Client: The target is the Lar family restriction alleviation protein from the Burkholderia cepacia complex.

Target sequence: MEAKKKASLIVEDAAPCPTCGKLPETIKGRSYWMTRCATQHIFPVTGHPMKTKREAIQEWNNAYKAT

Starting minibinder: SEFLRRLEKAGLNYRIREKVVELAPDMSEKTILKIVLKEVEDIAKENGGSDEETDMLLFWMEFLTKDIIKAVKKLLAEAAKALNN

Modelled complex:
């Protein structure tokens, strides 16, 4: 019953940037995805690169999502 | 990645920022980036990074360093304008 709902992916929207409050961008490079603040700060705000888009969003949220 | 987390905890991002601030008045973005990414590669090797871990670190640092360079050069330009005003 409820287990069938848990079979799908858990995907979060990216949290706002902790520095400027804007939504970040998730970009793809050569082989990696990274979620980063689109504003070019002197203290850049990025999650670590991940092999998938979902992981990159989750990594950003793990680093910057306030609870 | 645990490797990136370990280097971040050891202060890698701070080291990169300080290096960019040092070089930005006199060097182009391309030259600064080349210097920084060579240092990052050396750090990865010193810390036992695999080829994949090193490549991932270089990818991350390329974007991070470009952002820092642009922000620092913008601040330098704004400071120069303020002095001439």
């Amino acid at each position: 019953m409820e287990a069938k709902k848990k079979a799908s992916l858990i995907v979060e929207d990216a949290a706002p940037c902790p520095t400027c409050g804007k939504l970040p961008e998730t970009i793809k490079g050569r082989s990696y995805w990274m979620t980063r603040c689109a504003t070019q700060h002197i203290f850049p705000v990025t999650g670590h690169p991940m092999k998938t888009k979902r992981e990159a969003i989750q990594e950003w949220n793990n680093a910057y999502k306030a609870t | 990645s645990e490797f990136l987390r370990r280097l971040e905890k050891a202060g890698l991002n701070y080291r990169i920022r300080e290096k960019v601030v040092e070089l930005a008045p006199d060097m182009s973005e391309k030259t600064i980036l080349k210097i920084v990414l060579k240092e990052v590669e050396d750090i990865a090797k010193e810390n036992g990074g695999s080829d994949e871990e090193t490549d991932m670190l270089l990818f991350w640092m390329e974007f991070l360093t470009k952002d820092i360079i642009k922000a620092v050069k913008k601040l330098l330009a704004e400071a120069a304008k303020a002095l001439n005003n």

Consultant: All the structures and effects discussed here are computed, with each change judged at the modelled interface, and none is measured.

Client: What does D67M do, in the binder's fourth helix?

Consultant: It is predicted to be strongly deleterious. Asp67 forms a salt bridge with the target's Arg36 and rests against Gln40 and Pro44. The mutant has no reliable modelled placement, possibly because uncharged methionine cannot replace that ion pair.

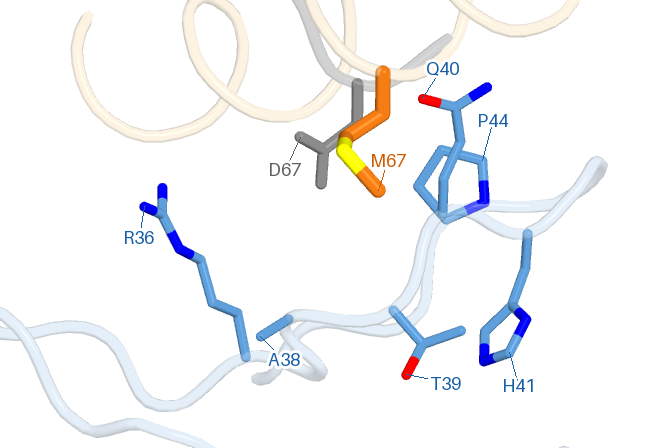
D67M near the target's Arg36, Gln40 and Pro44, with the old side chain gray, the new one orange and target residues blue. Throughout, dashed lines are the polar contacts of just the one model drawn; the text follows the consensus of the predictions, so the two can differ.

Client: And F63H, a turn earlier in that helix?

Consultant: This one is predicted to be beneficial. Histidine keeps phenylalanine's contacts with the target's Ile27 and Met34, while the binder's Phe59 gains Ile27, Lys28 and Trp33. The smaller ring may let its neighbour settle further onto the target. The working design now carries His63.

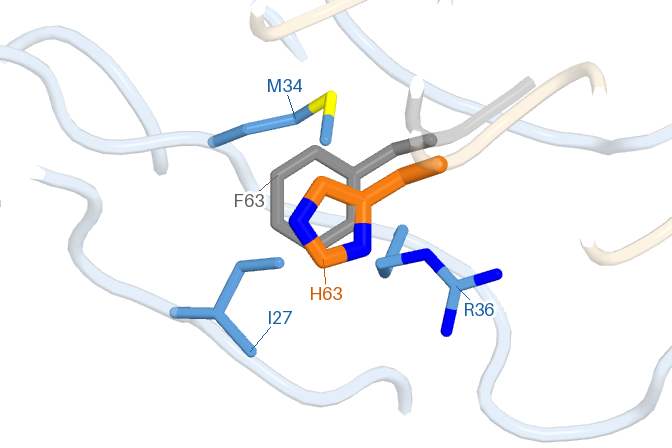
F63H beside the target's Ile27, Met34 and Arg36.

Client: What about I16V with W60Y?

Consultant: The pair is predicted to be beneficial, and both join the working design. Position 16, in helix 2, has no lasting target contact either way. Tyr60 lies against the target's Met34, His48 and Pro49 as tryptophan does, but trades a hydrogen bond to Thr46 for simple packing. The binder's Glu52 also gains a hold on the target's Tyr32 beyond its former backbone bond. A smaller aromatic may fit better, though neither mutation is isolated.

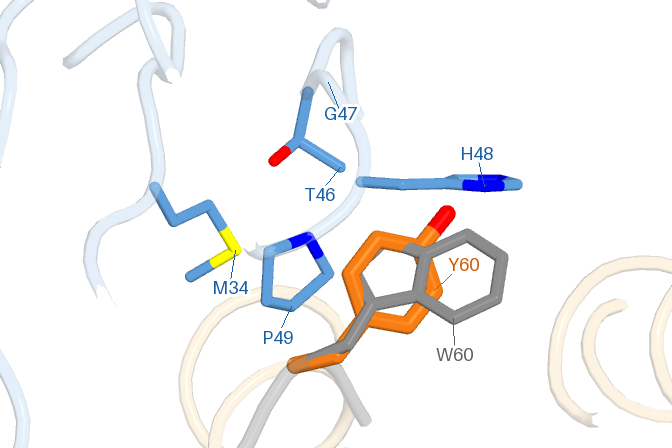
W60Y among the target's Met34, Thr46, His48 and Pro49.

Client: How does D67H fare?

Consultant: It is predicted to be deleterious. His67 hydrogen-bonds to the target's Gln40 and the backbone of His41, but the salt bridge to Arg36 disappears, as does the binder's His63 contact with that arginine. The new bonds apparently do not make up for the missing charge.

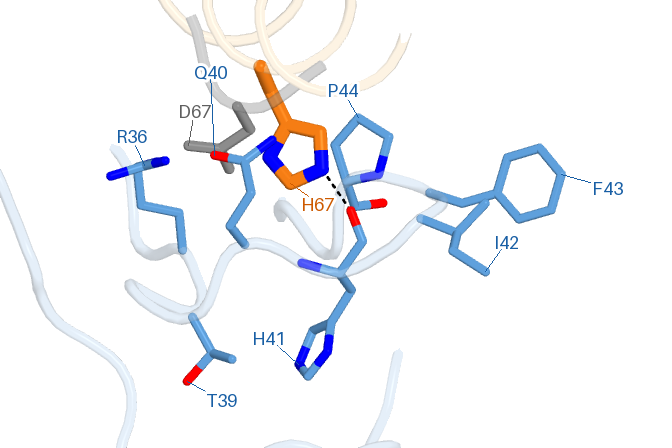
D67H with the target's Arg36, Gln40, His41 and Pro44.

Client: Suppose K66E accompanies D67H?

Consultant: That mutant is also predicted to be deleterious. Neither lysine nor glutamate at 66 steadily engages the target. His67 now hydrogen-bonds to the target's Arg36 and the backbone of Cys37 and Thr39, yet there is still no salt bridge. An acid next door seems no substitute for Asp67.

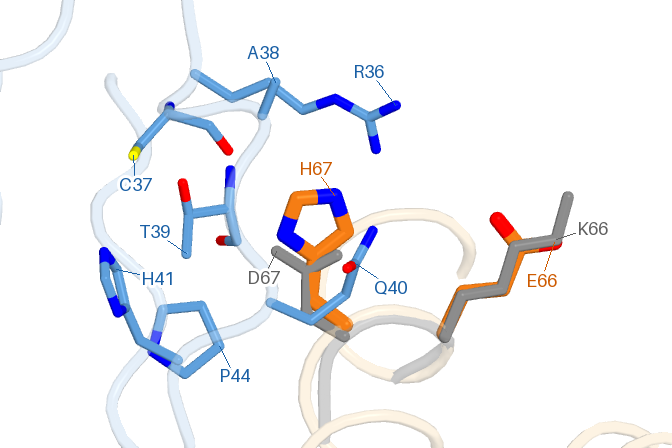
D67H and K66E near the target's Arg36, Cys37, Thr39 and Gln40.

Client: What happens with L4I and E52Y?

Consultant: Together they are predicted to be strongly deleterious, and the complex cannot be modelled with confidence. In the working design, Leu4 in helix 1 leans on the target's His48, while Glu52 in helix 4 hydrogen-bonds to Tyr32 and pairs with Lys51. Tyrosine removes that charge and isoleucine changes the shape at 4, so either could be responsible.

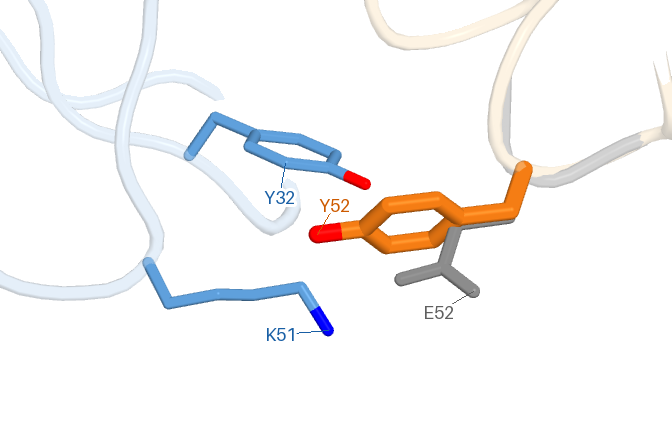
E52Y overlaid on the earlier design's pose, beside the target's Tyr32 and Lys51.

Client: And L4Q, E52M and L64M together?

Consultant: The combination is predicted to be deleterious. Gln4 still meets the target's His48, and Met64, like leucine, meets Pro44. Met52 stays against Tyr32 but gives up both the hydrogen bond and the Lys51 salt bridge. That is a plausible cost, although the binder's Tyr60 also loses contact with the target's His48.

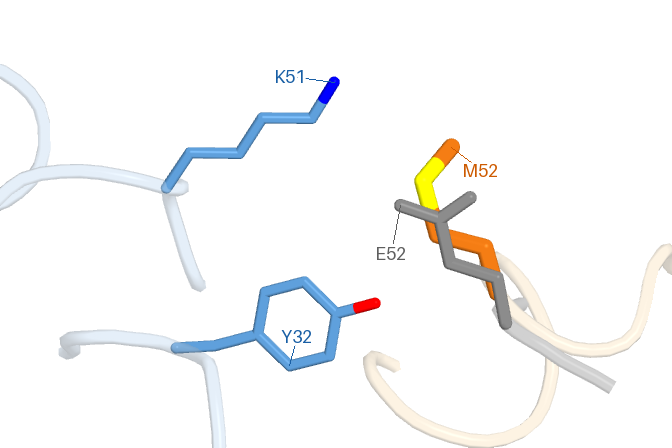
E52M next to the target's Tyr32 and Lys51.

Client: What do S1L, E8D and D55Q give?

Consultant: A strongly deleterious result is predicted. At the binder's tip, Ser1 only grazes the target's His48, whereas Leu1 reaches Met50. The shorter Asp8 keeps glutamate's hydrogen bond to His48 but loses the packing. Gln55 lies against the target's Arg30, removing an acid from beside a positive charge. These modest shifts do not clearly explain so large a drop.

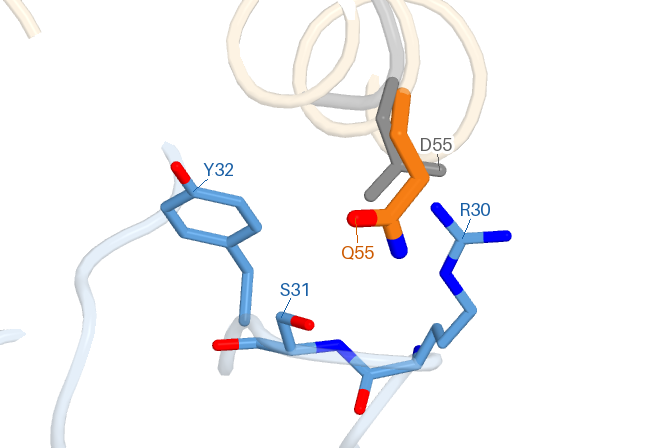
D55Q near the target's Arg30, Ser31 and Tyr32.

Client: How about R17M, in helix 2?

Consultant: It is predicted to be strongly deleterious. Methionine touches the target's Phe43 just as arginine does, and the only contact lost is between the binder's Asp67 and the target's Gln40. Arginine's charged, hydrogen-bonding tip may matter, but the contacts leave the size of the effect unexplained.

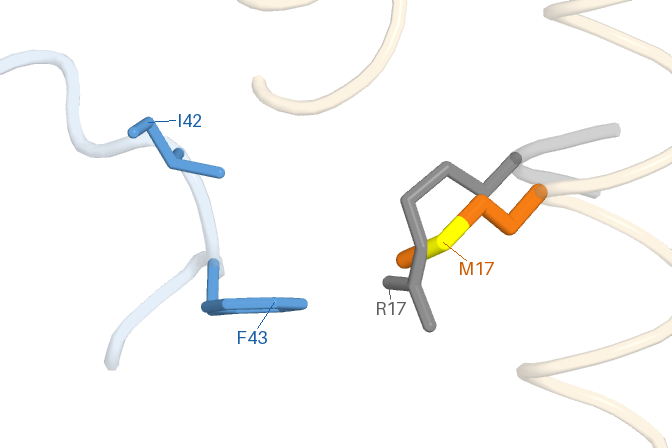
R17M beside the target's Ile42 and Phe43.

Client: What if E8M is paired with M56I?

Consultant: This mutant is predicted to be strongly deleterious. Ile56 preserves methionine's contacts with the target's Tyr32 and Pro49. Met8, however, loses glutamate's hydrogen bond and packing with the target's His48, and the binder's Tyr60 leaves that histidine too. Losing the polar link is a likely cause, though the branched isoleucine could contribute.

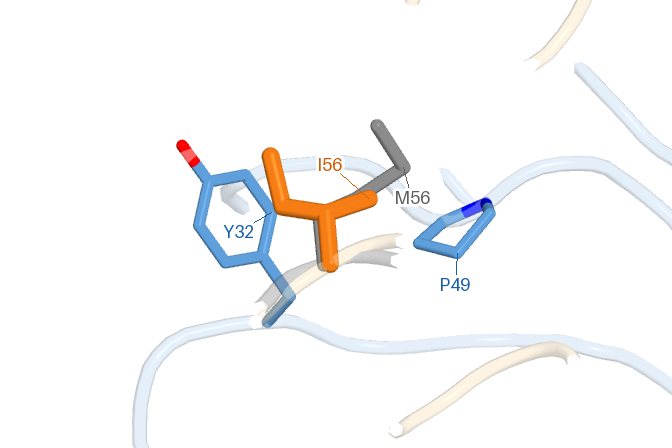
M56I against the target's Tyr32 and Pro49.

Client: And Y60F, L64Y and L75F, all in helix 4?

Consultant: The set is predicted to be beneficial. Phe60 keeps the target's Met34, Thr46 and Pro49 but lets go of His48. Tyr64 extends leucine's contact with Pro44 to include Thr46, perhaps covering that loop more fully. Leu75 only brushes the target's Ile42, and Phe75 has no stable partner. The binder's Arg17 also gains a hydrogen bond to the Ile42 backbone. The credit cannot be divided here, and all three enter the working design.

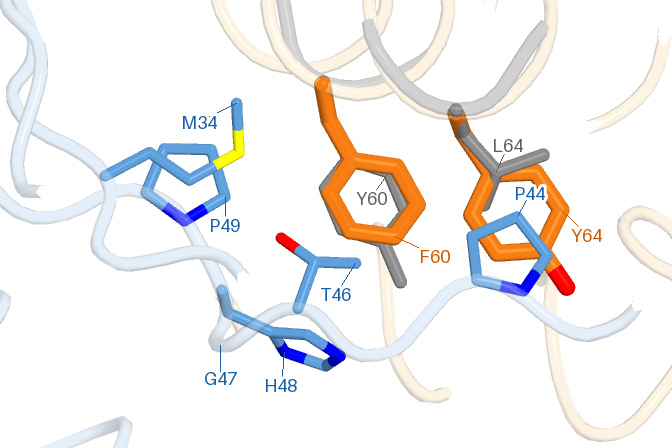
Y60F and L64Y along the target's Met34, Pro44, Thr46 and Pro49.

Client: What does D67H do in this background?

Consultant: Here it is predicted to be strongly deleterious. Histidine spreads over the target's Gln40, His41, Phe43 and Pro44, adding hydrogen bonds but abandoning the Arg36 salt bridge. The binder's Arg17 also loses its new backbone bond. Broader contact again seems a poor exchange for the ion pair.

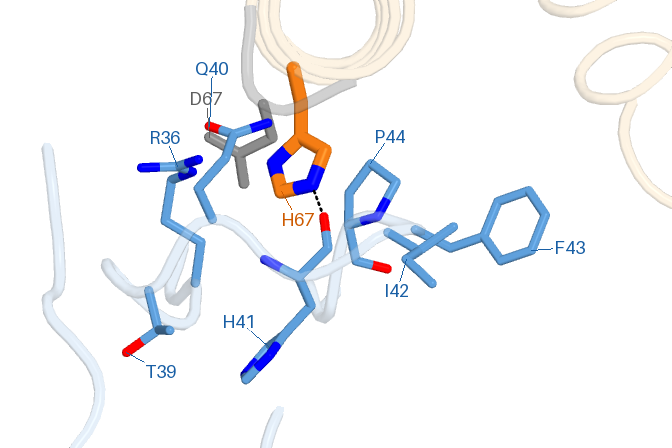
D67H among the target's Arg36, Gln40, His41 and Phe43.

Client: What about R17M, F60Y and D67H combined?

Consultant: The prediction is again strongly deleterious. Met17 retains the target's Phe43 but cannot donate arginine's hydrogen bond to Ile42. Tyr60 regains the target's His48, while His67 forfeits the Arg36 bridge. R17M and D67H are each unfavorable alone, so both probably contribute.

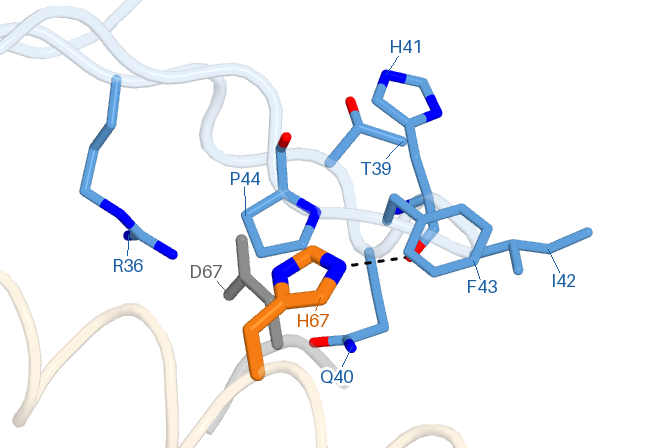
D67H in this mutant, with the target's Arg36, Gln40, His41 and Pro44.

Client: And K66E with K74R?

Consultant: These are predicted to be strongly deleterious, leaving no trustworthy model of the complex. Neither of these helix 4 lysines has a steady target contact in the working design, so the contacts offer no explanation.

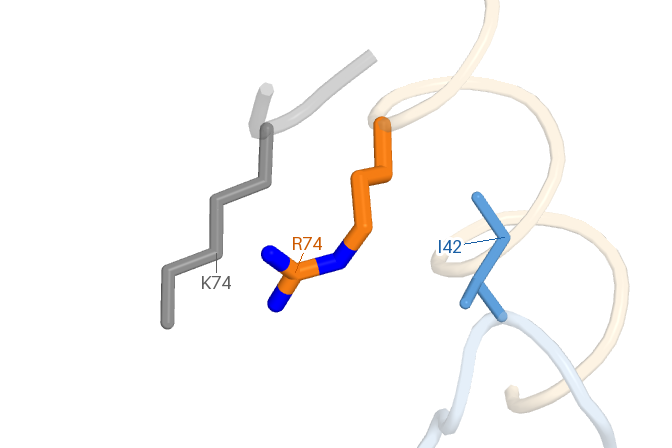
K74R overlaid on the earlier design's pose, near the target's Ile42.

Client: What does F60Y do alone?

Consultant: It is predicted to be neutral, and the working design keeps Phe60. Both rings sit against the target's Met34, Thr46 and Pro49, so the hydroxyl appears to add little. This suggests that the earlier gain from Y60F, L64Y and L75F owes more to position 64 or 75, with Tyr64 the one that engages the target.

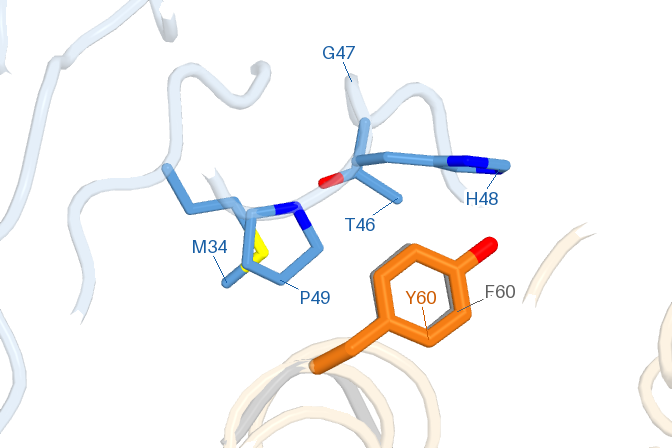
F60Y beside the target's Met34, Thr46 and Pro49.

Client: And F60Y together with D67H?

Consultant: The pair is predicted to be deleterious, though less severely than D67H alone in this background. Tyr60 adds contact with the target's His48, but His67 again trades the Arg36 salt bridge for bonds to Gln40 and His41. Since F60Y alone is neutral, the histidine is the likely liability.

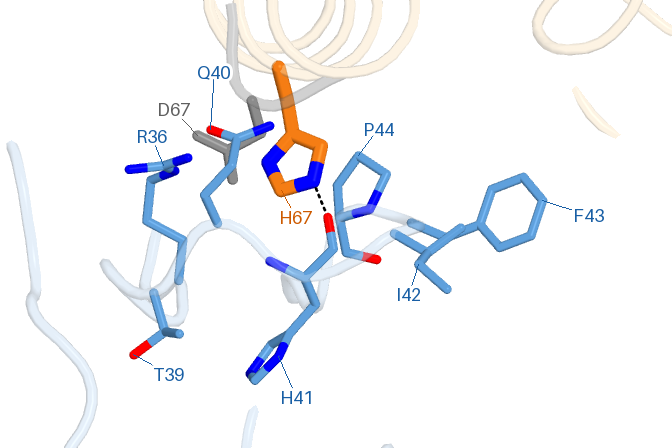
D67H in this mutant, near the target's Arg36, Gln40, His41 and Phe43.

Client: Which design comes out best overall?

Consultant: The one carrying I16V, W60F, F63H, L64Y and L75F. It is predicted to be far better than the start, with a confidently modelled interface.

Final sequence: SEFLRRLEKAGLNYRVREKVVELAPDMSEKTILKIVLKEVEDIAKENGGSDEETDMLLFFMEHYTKDIIKAVKKFLAEAAKALNN

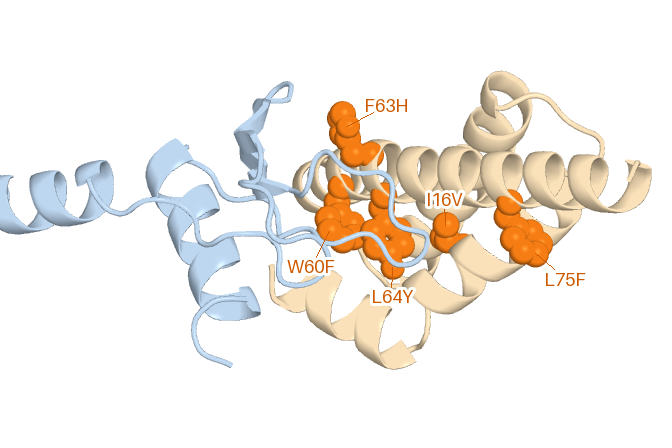
The whole final complex, with the target pale blue, the binder pale orange and side chains that differ from the start as orange spheres.

Client: So what does this target want from a binder?

Consultant: The predictions favor a ring-rich face on helix 4. The binder's Phe59 covers the target from Ile27 to Met34 and reaches Pro49, with histidine preferred to phenylalanine at 63. Phenylalanine or tyrosine at 60 meets Met34, Thr46 and Pro49, and Tyr64 covers Pro44 and Thr46. Nonpolar Met56, Ile68, Ala71 and Val72 extend this face against the target's Pro49, Pro44 and Ile42.

Around it, they favor charged partners. The best supported are Asp67 for the target's Arg36, and Arg17 for Phe43 and the Ile42 backbone. Glu8 for the target's His48, Glu52 for Tyr32 and Lys51, and Asp55 for Arg30 also look worth keeping, though they are only changed alongside other positions. The binder's Arg5, never varied, pairs with the target's Glu59.

The predictions argue against replacing these charges with uncharged side chains, even ones that touch more of the target, and against assuming that residues without target contacts, such as the binder's Lys66 and Lys74, are free to change.